# Fitting a minibinder to a bacterial tail assembly chaperone

A phenylalanine juts from a helix of the target, a bacterial tail assembly chaperone, into a largely helical site where nonpolar side chains lie among charged and polar ones. The binder is a 72-residue miniprotein with three helices. All structures and binding outcomes described here come from computational prediction, and none has been measured.

Target sequence: MNFKINFQKAKRNYMVLTFDDEREKDGKIEEYERKIYVGMPKKRIFTALMDIQEVVNKRNEAESEREKNEADRETIDELYELTAQILSNNLKGEKITVDWVDDQFTIEEIKEFLTQYAKFTKGEASNPN

Starting binder sequence: NEDEDESEKSSLQQLAELAFALRAILLYSASGGDERELKRKVRDFRRNVAKSARGPMKNLTVDSVIAEWNAF

Predicted starting complex, target first:
């Protein structure tokens, strides 16, 4: 073999989240336990981070109360979108929509998730093996 | 004292600070901890933000990224 793949690093770089969710099975709605295996950040996430930075910059430059309130609202929206994009980068390739995140997360839970995701990313970078 | 007001403002302020910390963590991770690569990644990020119409970012530097990484 001309190369070696480290399956533990590539496969074990996942943060696992567990949700109570609903699905349709045999024409009926049933509750089930959903697991999402979220991967390490890909280059796409930097676009979402640029969008957040732009809204923060807009907030810092805002002069009127209306502009400040609009930027604050946009910041929240961008954080929910960022969360959906992070969760959509998962092992099964499932699409996680902003509507689903809005249903599953409060703003405080978004904060906790992003904090844990940042720690996850830092932990893997500090110990790449 | 007004715990409600402090809590709500603290949450939105913390989310903004978290976005900056997350950015630093991701830039550092993408560099593999190599300072030359980090310098390149920071430069590329700043350039891309400038193209999106808000102008250059004065406060994103290699040193600020390392500081956020260490503090987080």
């Amino acid at each position: 073999m001309n190369f070696k793949i480290n399956f533990q690093k590539a496969k074990r770089n996942y943060m696992v989240l567990t949700f109570d969710d609903e699905r349709e099975k045999d024409g009926k709605i049933e509750e089930y336990e959903r697991k999402i295996y979220v991967g390490m950040p890909k280059k796409r996430i930097f676009t979402a981070l640029m969008d957040i930075q732009e809204v923060v910059n807009k907030r810092n430059e805002a002069e009127s109360e209306r502009e400040k309130n609009e930027a604050d609202r946009e910041t929240i929206d961008e954080l929910y979108e960022l969360t959906a994009q992070i969760l959509s980068n998962n092992l099964k390739g499932e699409k996680i929509t902003v509507d689903w995140v809005d249903d599953q997360f409060t703003i405080e839970e978004i904060k906790e998730f992003l904090t844990q995701y940042a720690k996850f990313t830092k932990g893997e970078a500090s110990n790449p093996n | 004292n007004e715990d409600e007001d402090e809590s709500e403002k603290s949450s939105l302020q913390q989310l903004a600070e978290l976005a900056f910390a997350l950015r630093a963590i991701l830039l550092y991770s993408a560099s593999g901890g190599d300072e030359r690569e980090l310098k390149r990644k920071v430069r590329d990020f700043r350039r891309n933000v400038a193209k999106s119409a808000r102008g250059p970012m004065k406060n994103l530097t290699v040193d600020s990224v390392i500081a956020e990484w260490n503090a987080f």

The binder's first helix supplies most of the starting contacts, including those from Leu26 and Leu27 to that phenylalanine, target Phe46. Its second helix lies against target Met50, and its C-terminal end reaches target Thr115, Ala118 and Lys119. Each step alters the running best and is compared with it.

## Step 1: Leu26→His

Binder Leu26, in the first helix, nestles among target Pro41, Ile45, Phe46 and Thr121. Histidine here is predicted to impair binding severely. The variant cannot be placed reliably on the target, probably because a polar ring suits this mostly nonpolar pocket poorly.

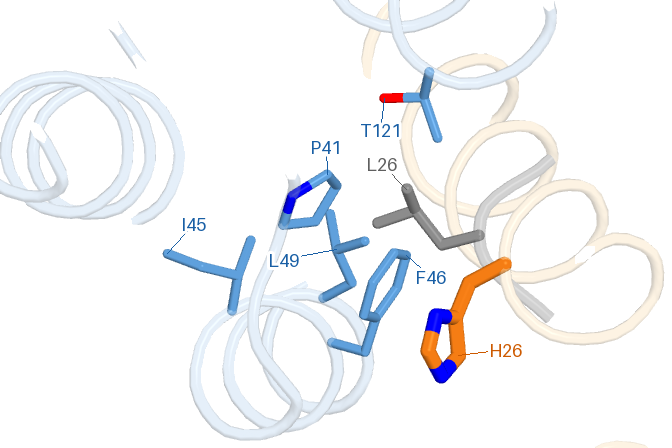
Leu26→His, with the old side chain in gray, the new one in orange, and target residues including Pro41, Ile45 and Phe46 in blue. Only one of the repeated predictions is pictured each time, with dashes for its possible hydrogen bonds; only those that persist from model to model count as bonds in the text.

## Step 2: Arg54→Lys

Arg54, in a binder loop, only grazes target Asn57 and Glu61. With lysine, the design ranks about the same, so the start remains the running best. Lysine still brushes Asn57, and keeping the charge at so light a contact plausibly changes little.

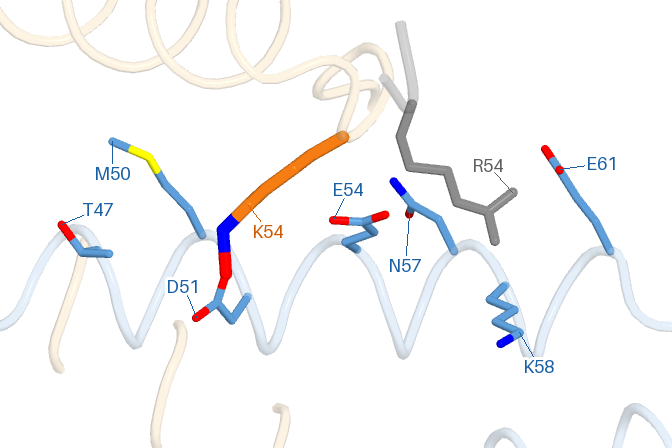
Arg54→Lys near target Asp51, Glu54, Asn57 and Glu61.

## Step 3: Ser29→Arg

Late in the binder's first helix, Ser29 makes marginal contact with target Thr121 and Ala125. Arginine is predicted to improve binding, and this variant becomes the running best. The new side chain rests against target Met40, Pro41 and Ala125, so its length probably lets it cover surface that serine cannot reach.

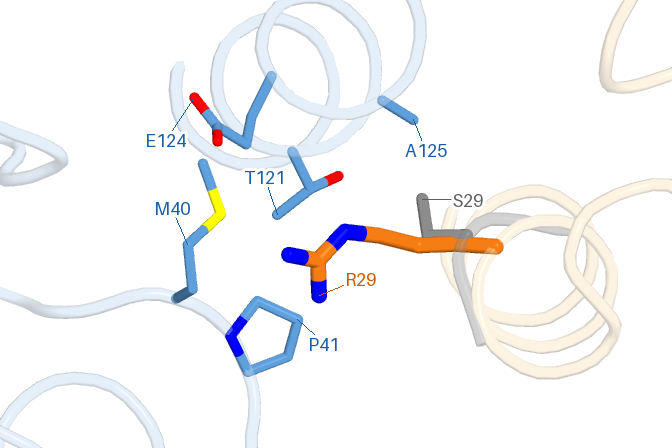
Ser29→Arg with target Met40, Pro41, Thr121 and Ala125.

## Step 4: Ala16→Met, Phe45→Tyr and Ala50→Leu

In the binder's first helix, Ala16 skims target Val56. In its second, Phe45 meets target Phe46, Leu49, Met50 and Gln53, while Ala50 touches target Glu54 and forms a backbone hydrogen bond with it. Together the substitutions leave the ranking essentially unchanged and are not kept.

Binder Met16 reaches target Val56 and Thr75. Tyr45 retains target Phe46 and Met50 and hydrogen-bonds to the latter's backbone, while Leu50 has no stable contact. Gains and losses may cancel.

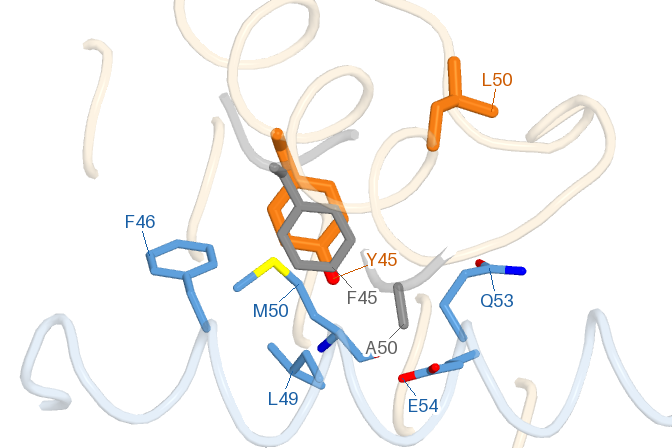
Phe45→Tyr and Ala50→Leu facing target Phe46, Met50 and Glu54.

## Step 5: Phe72→Leu

The binder's last residue, Phe72, lies across target Thr115, Ala118 and Lys119. The leucine variant ranks far lower. It keeps Ala118 and Lys119 but loses Thr115, which suggests that the broad aromatic ring spans this helical surface better than a smaller nonpolar group.

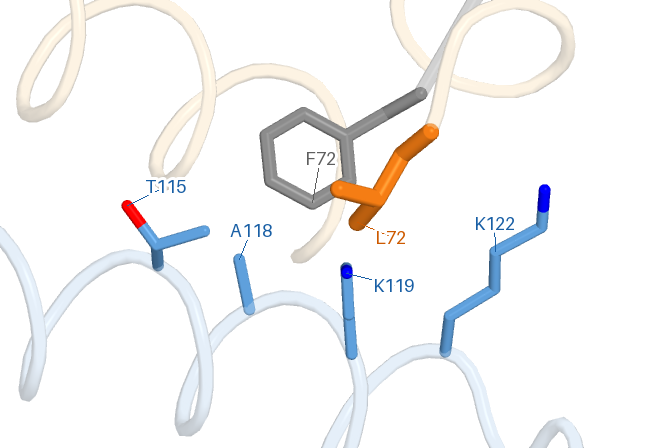
Phe72→Leu against target Thr115, Ala118 and Lys119.

## Step 6: Leu22→Ala

From the binder's first helix, Leu22 presses against target Tyr117 and Ala118. Trimming it to alanine is predicted to impair binding greatly, and no dependable bound arrangement emerges. A lone methyl group likely leaves a hollow in the middle of the interface.

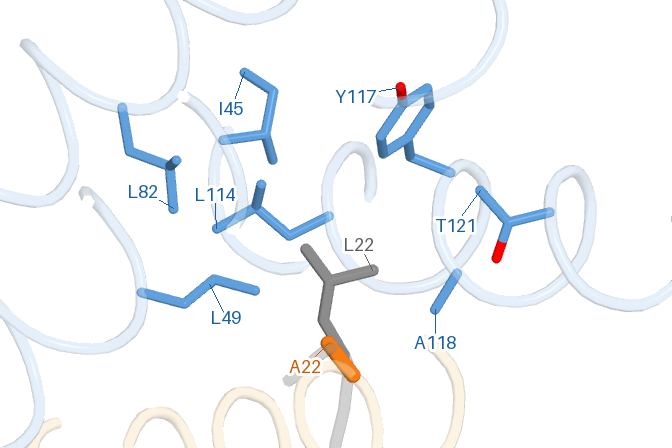
Leu22→Ala among target Leu49, Leu114, Tyr117 and Ala118.

## Step 7: Arg23→Lys

The neighboring binder residue, Arg23, leans on target Leu49 and hydrogen-bonds to target Gln53. Lysine ranks lower. Both interactions survive, but binder Phe20 loses target Gln53 and Val56, and binder Phe45 loses target Leu49. Arginine's larger, flat head may help organize the surrounding packing in a way that charge alone does not.

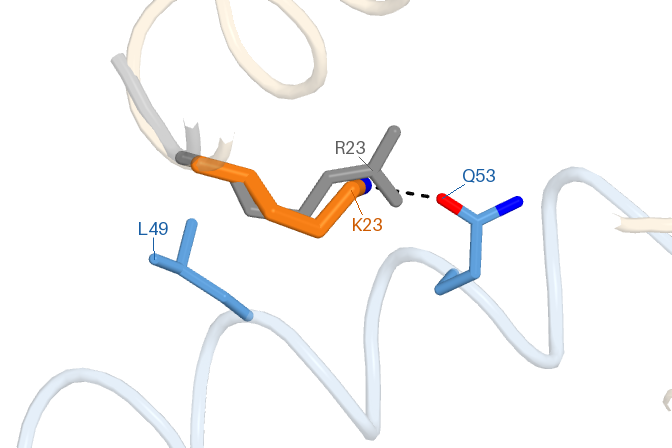
Arg23→Lys beside target Leu49 and Gln53.

## Step 8: Leu26→Asp

Aspartate now replaces binder Leu26 in the pocket formed by target Pro41, Ile45, Phe46 and Thr121. The design ranks far below the running best, with no trustworthy placement on the target. Burying a carboxylate means stripping away its water, a cost these neighbors are unlikely to repay.

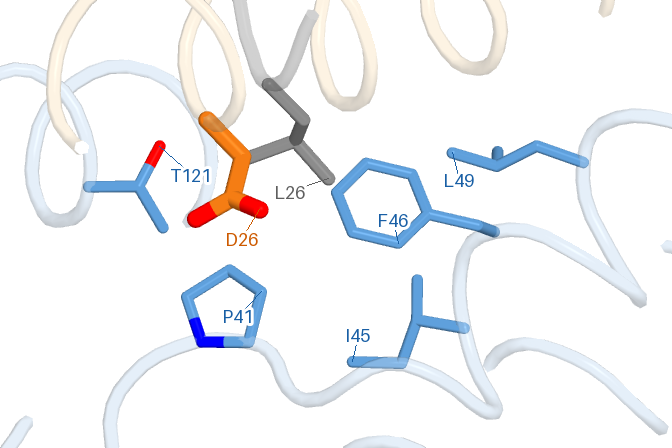
Leu26→Asp with target Pro41, Ile45, Phe46 and Thr121.

## Step 9: Arg23→Tyr, Ala53→Ile and Phe72→Ile

Binder Arg23 contacts target Leu49 and Gln53, loop residue Ala53 touches target Asn57, and terminal Phe72 covers target Thr115, Ala118 and Lys119. Changing all three is predicted to impair binding sharply. The modelled complex is too uncertain to reveal new contacts. Positions 23 and 72 have each been sensitive to other substitutions, but the loss cannot be assigned to any one change.

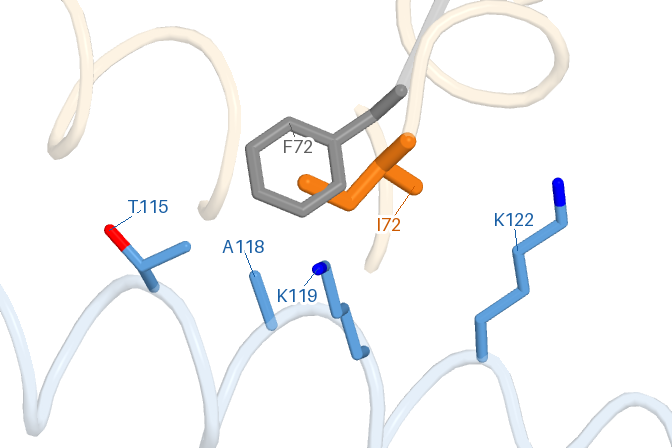
Phe72→Ile near target Thr115, Ala118 and Lys119.

## Step 10: Leu12→Val

Early in the binder's first helix, Leu12 sits against target Asp72, Thr75 and Ile76. Valine ranks higher and joins Arg29 in the running best. It touches the same target residues, so the contacts do not explain the gain, though a more compact side chain may fit more easily.

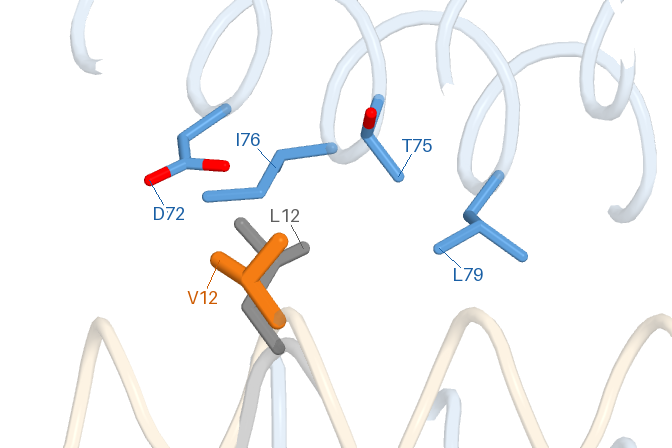
Leu12→Val facing target Asp72, Thr75 and Ile76.

## Step 11: Leu26→Arg

This step puts arginine in place of binder Leu26, still surrounded by target Pro41, Ile45, Phe46 and Thr121. The substitution is predicted to impair binding heavily, and the binder again finds no reliable position. With histidine, aspartate and arginine all faring badly, the pocket appears to need a nonpolar occupant of about leucine's size.

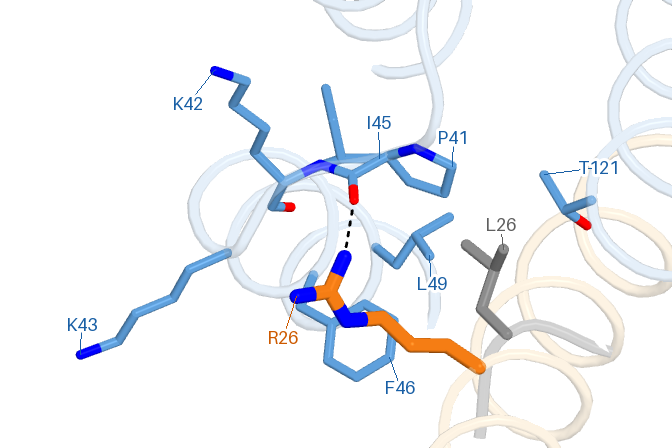
Leu26→Arg with target Pro41, Lys42, Lys43, Ile45 and Phe46.

## Step 12: Leu15→Ile, Leu27→Ile and Phe72→Leu

In the binder's first helix, Leu15 contacts target Leu79, Ile107, Ile110 and Lys111, and Leu27 contacts target Phe46. Binder Phe72 spans target Thr115, Ala118 and Lys119. The combined variant ranks much lower.

Ile27 keeps its partner, but Ile15 loses target Ile110 and Leu72 loses target Thr115. Binder Leu18 also parts from target Leu114 and Thr115. Given step 5, Phe72→Leu could account for the drop, leaving the effect of the isoleucines unknown.

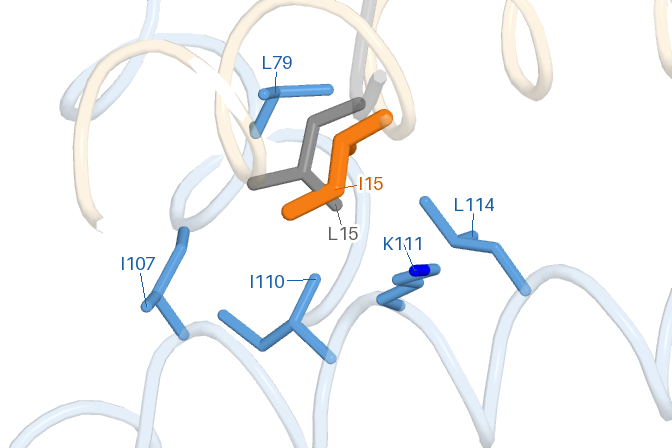
Leu15→Ile among target Leu79, Ile107, Ile110 and Lys111.

## Step 13: Val12→Ile, Ser31→Ala and Val49→Ala

Binder Val12 touches target Asp72, Thr75 and Ile76, while Ser31, in the same helix, has no lasting contact. Val49, in the binder's second helix, meets target Met50 and Gln53. The result ranks about level with the running best, which is retained.

Ile12 keeps the same partners, Ala31 stays clear of the target, and Ala49 only grazes target Met50. These positions seem to tolerate modest changes, although opposing effects could be hidden.

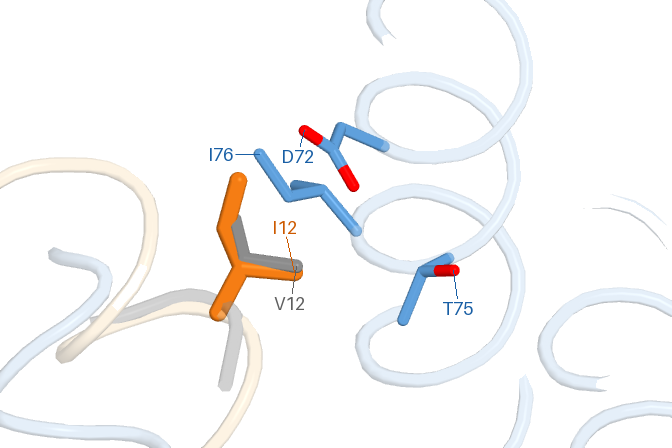
Val12→Ile beside target Asp72, Thr75 and Ile76.

## Step 14: Phe20→Ile

Midway along the binder's first helix, Phe20 lies on target Ile52, Gln53 and Val56. Isoleucine is predicted to impair binding by a wide margin. It holds no consistent contact with the target, presumably because its shorter, branched side chain cannot bridge the distance that the ring does.

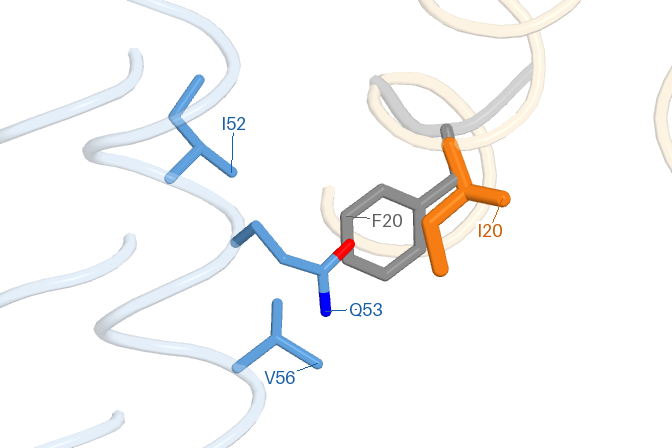
Phe20→Ile opposite target Ile52, Gln53 and Val56.

## Step 15: Phe72→Leu

Leucine again replaces binder Phe72 over target Thr115, Ala118 and Lys119, now as the only change to the design carrying Val12. It ranks far lower. Leu72 misses target Thr115, and binder Leu18 loses target Leu114 and Thr115, as in step 12. This substitution alone is thus enough for a large predicted loss, and the ring may also support nearby packing.

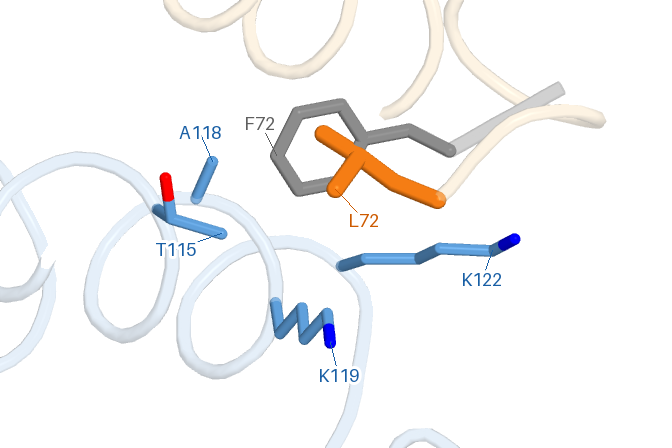
Phe72→Leu with target Thr115, Ala118, Lys119 and Lys122.

## Step 16: Phe45→Tyr

In the binder's second helix, Phe45 rests on target Phe46, Leu49 and Met50. Tyrosine makes no appreciable difference to predicted binding and is not carried forward. It retains Phe46 and Met50 and hydrogen-bonds to the backbone of target Phe46, but loses Leu49. The new bond may do no more than offset the lost packing and the cost of drawing a hydroxyl out of water.

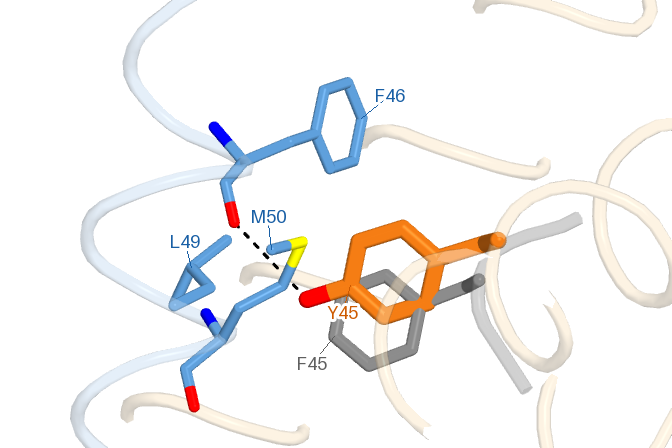
Phe45→Tyr against target Phe46, Leu49 and Met50.

## Step 17: Ala19→Pro

Ala19, within the binder's first helix, lightly touches target Leu49, Ile52 and Leu79. Proline is predicted to impair binding. It makes fuller contact with Ile52 and Leu79, yet binder Gln14 loses its hydrogen bond to target Lys111, Leu15 loses target Ile110, and Arg29 loses target Met40. Proline lacks the backbone NH that a helix uses for hydrogen bonding, so distortion may explain these scattered losses.

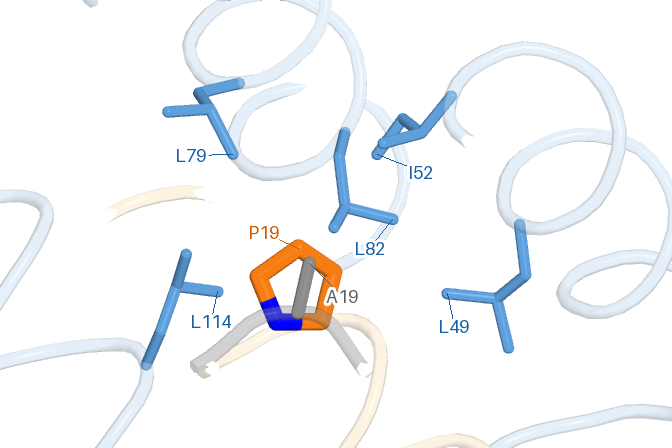
Ala19→Pro among target Leu49, Ile52 and Leu79.

## Step 18: Asp5→Ser

Asp5 lies in the binder's N-terminal loop and has no persistent partner on the target. The serine variant ranks much the same and is not kept. Serine makes no stable contact either, consistent with a position outside the interface.

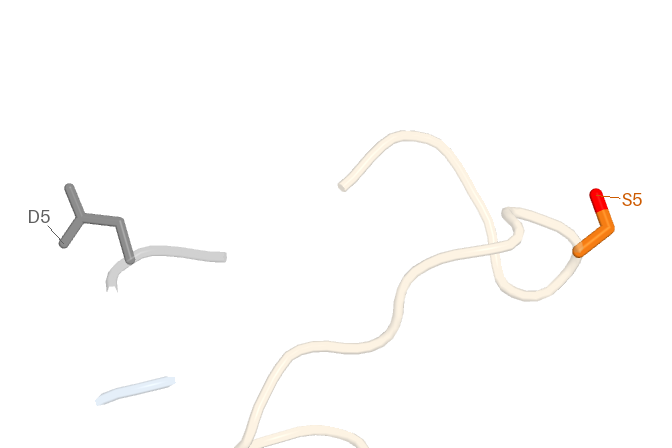
Asp5→Ser, with the old binder overlaid on the new pose and no target residue near enough to draw.

## Step 19: Ser11→Asp, Val49→Ala and Ala53→Gly

Ser11, in the binder's first helix, brushes target Ile107 and Glu108. Binder Val49 contacts target Met50 and Gln53, while loop residue Ala53 has no regular contact in the running best. Together the substitutions are predicted to improve binding greatly, and all three are kept.

Asp11 lies against target Ile107 and forms a salt bridge with target Lys111, despite the like charge of target Glu108 nearby. Ala49 still touches target Met50, and Gly53 grazes target Glu54. The adjoining binder loop gains interactions: Arg54 meets target Met50 and forms a salt bridge with target Asp51, and Pro56 makes a backbone hydrogen bond with target Asn57. Some packing is lost, including that of binder Leu15 with target Ile107.

The new charge pair may help, and smaller residues at 49 and 53 may let the loop settle closer, but no variant separates these contributions.

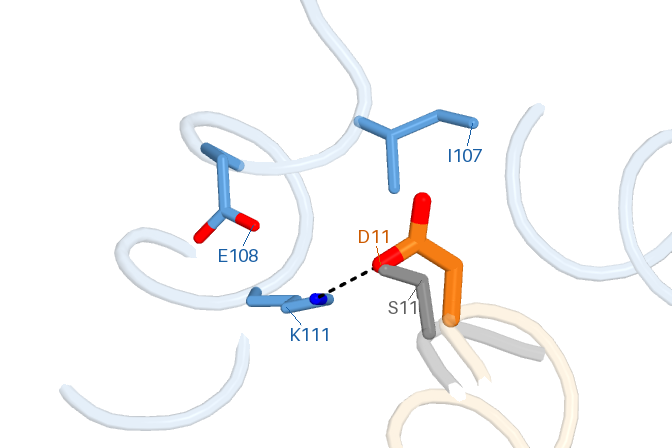
Ser11→Asp near target Ile107, Glu108 and Lys111.

## The final design

The best design overall comes from step 19 and ranks far higher than the start. It carries Ser11→Asp, Leu12→Val, Ser29→Arg, Val49→Ala and Ala53→Gly.

Final binder sequence: NEDEDESEKSDVQQLAELAFALRAILLYRASGGDERELKRKVRDFRRNAAKSGRGPMKNLTVDSVIAEWNAF

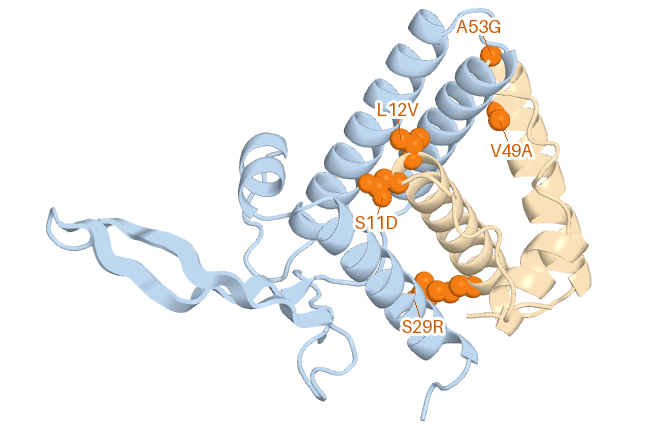
The whole final complex, with the target in pale blue, the binder in pale orange, and side chains that differ from the start as orange spheres.

## What this target wants from a binder

The predictions favor a first helix with well-fitted nonpolar side chains: Leu26 in the pocket beside target Phe46, Leu22 against target Tyr117 and Ala118, and Phe20 reaching target Gln53 and Val56. At the binder's C-terminus they favor another aromatic ring, Phe72, across target Thr115, Ala118 and Lys119.

Around this core, they prefer arginine to lysine at binder position 23, arginine to serine at 29, and valine to leucine at 12. Position 45 accepts phenylalanine or tyrosine. Asp11, Ala49 and Gly53 are favored as a group, accompanied by salt bridges to target Lys111 and Asp51.

The changes to avoid, by these predictions, are polar or charged residues at binder position 26, alanine at 22, proline at 19, and smaller aliphatic side chains in place of the rings at 20 and 72.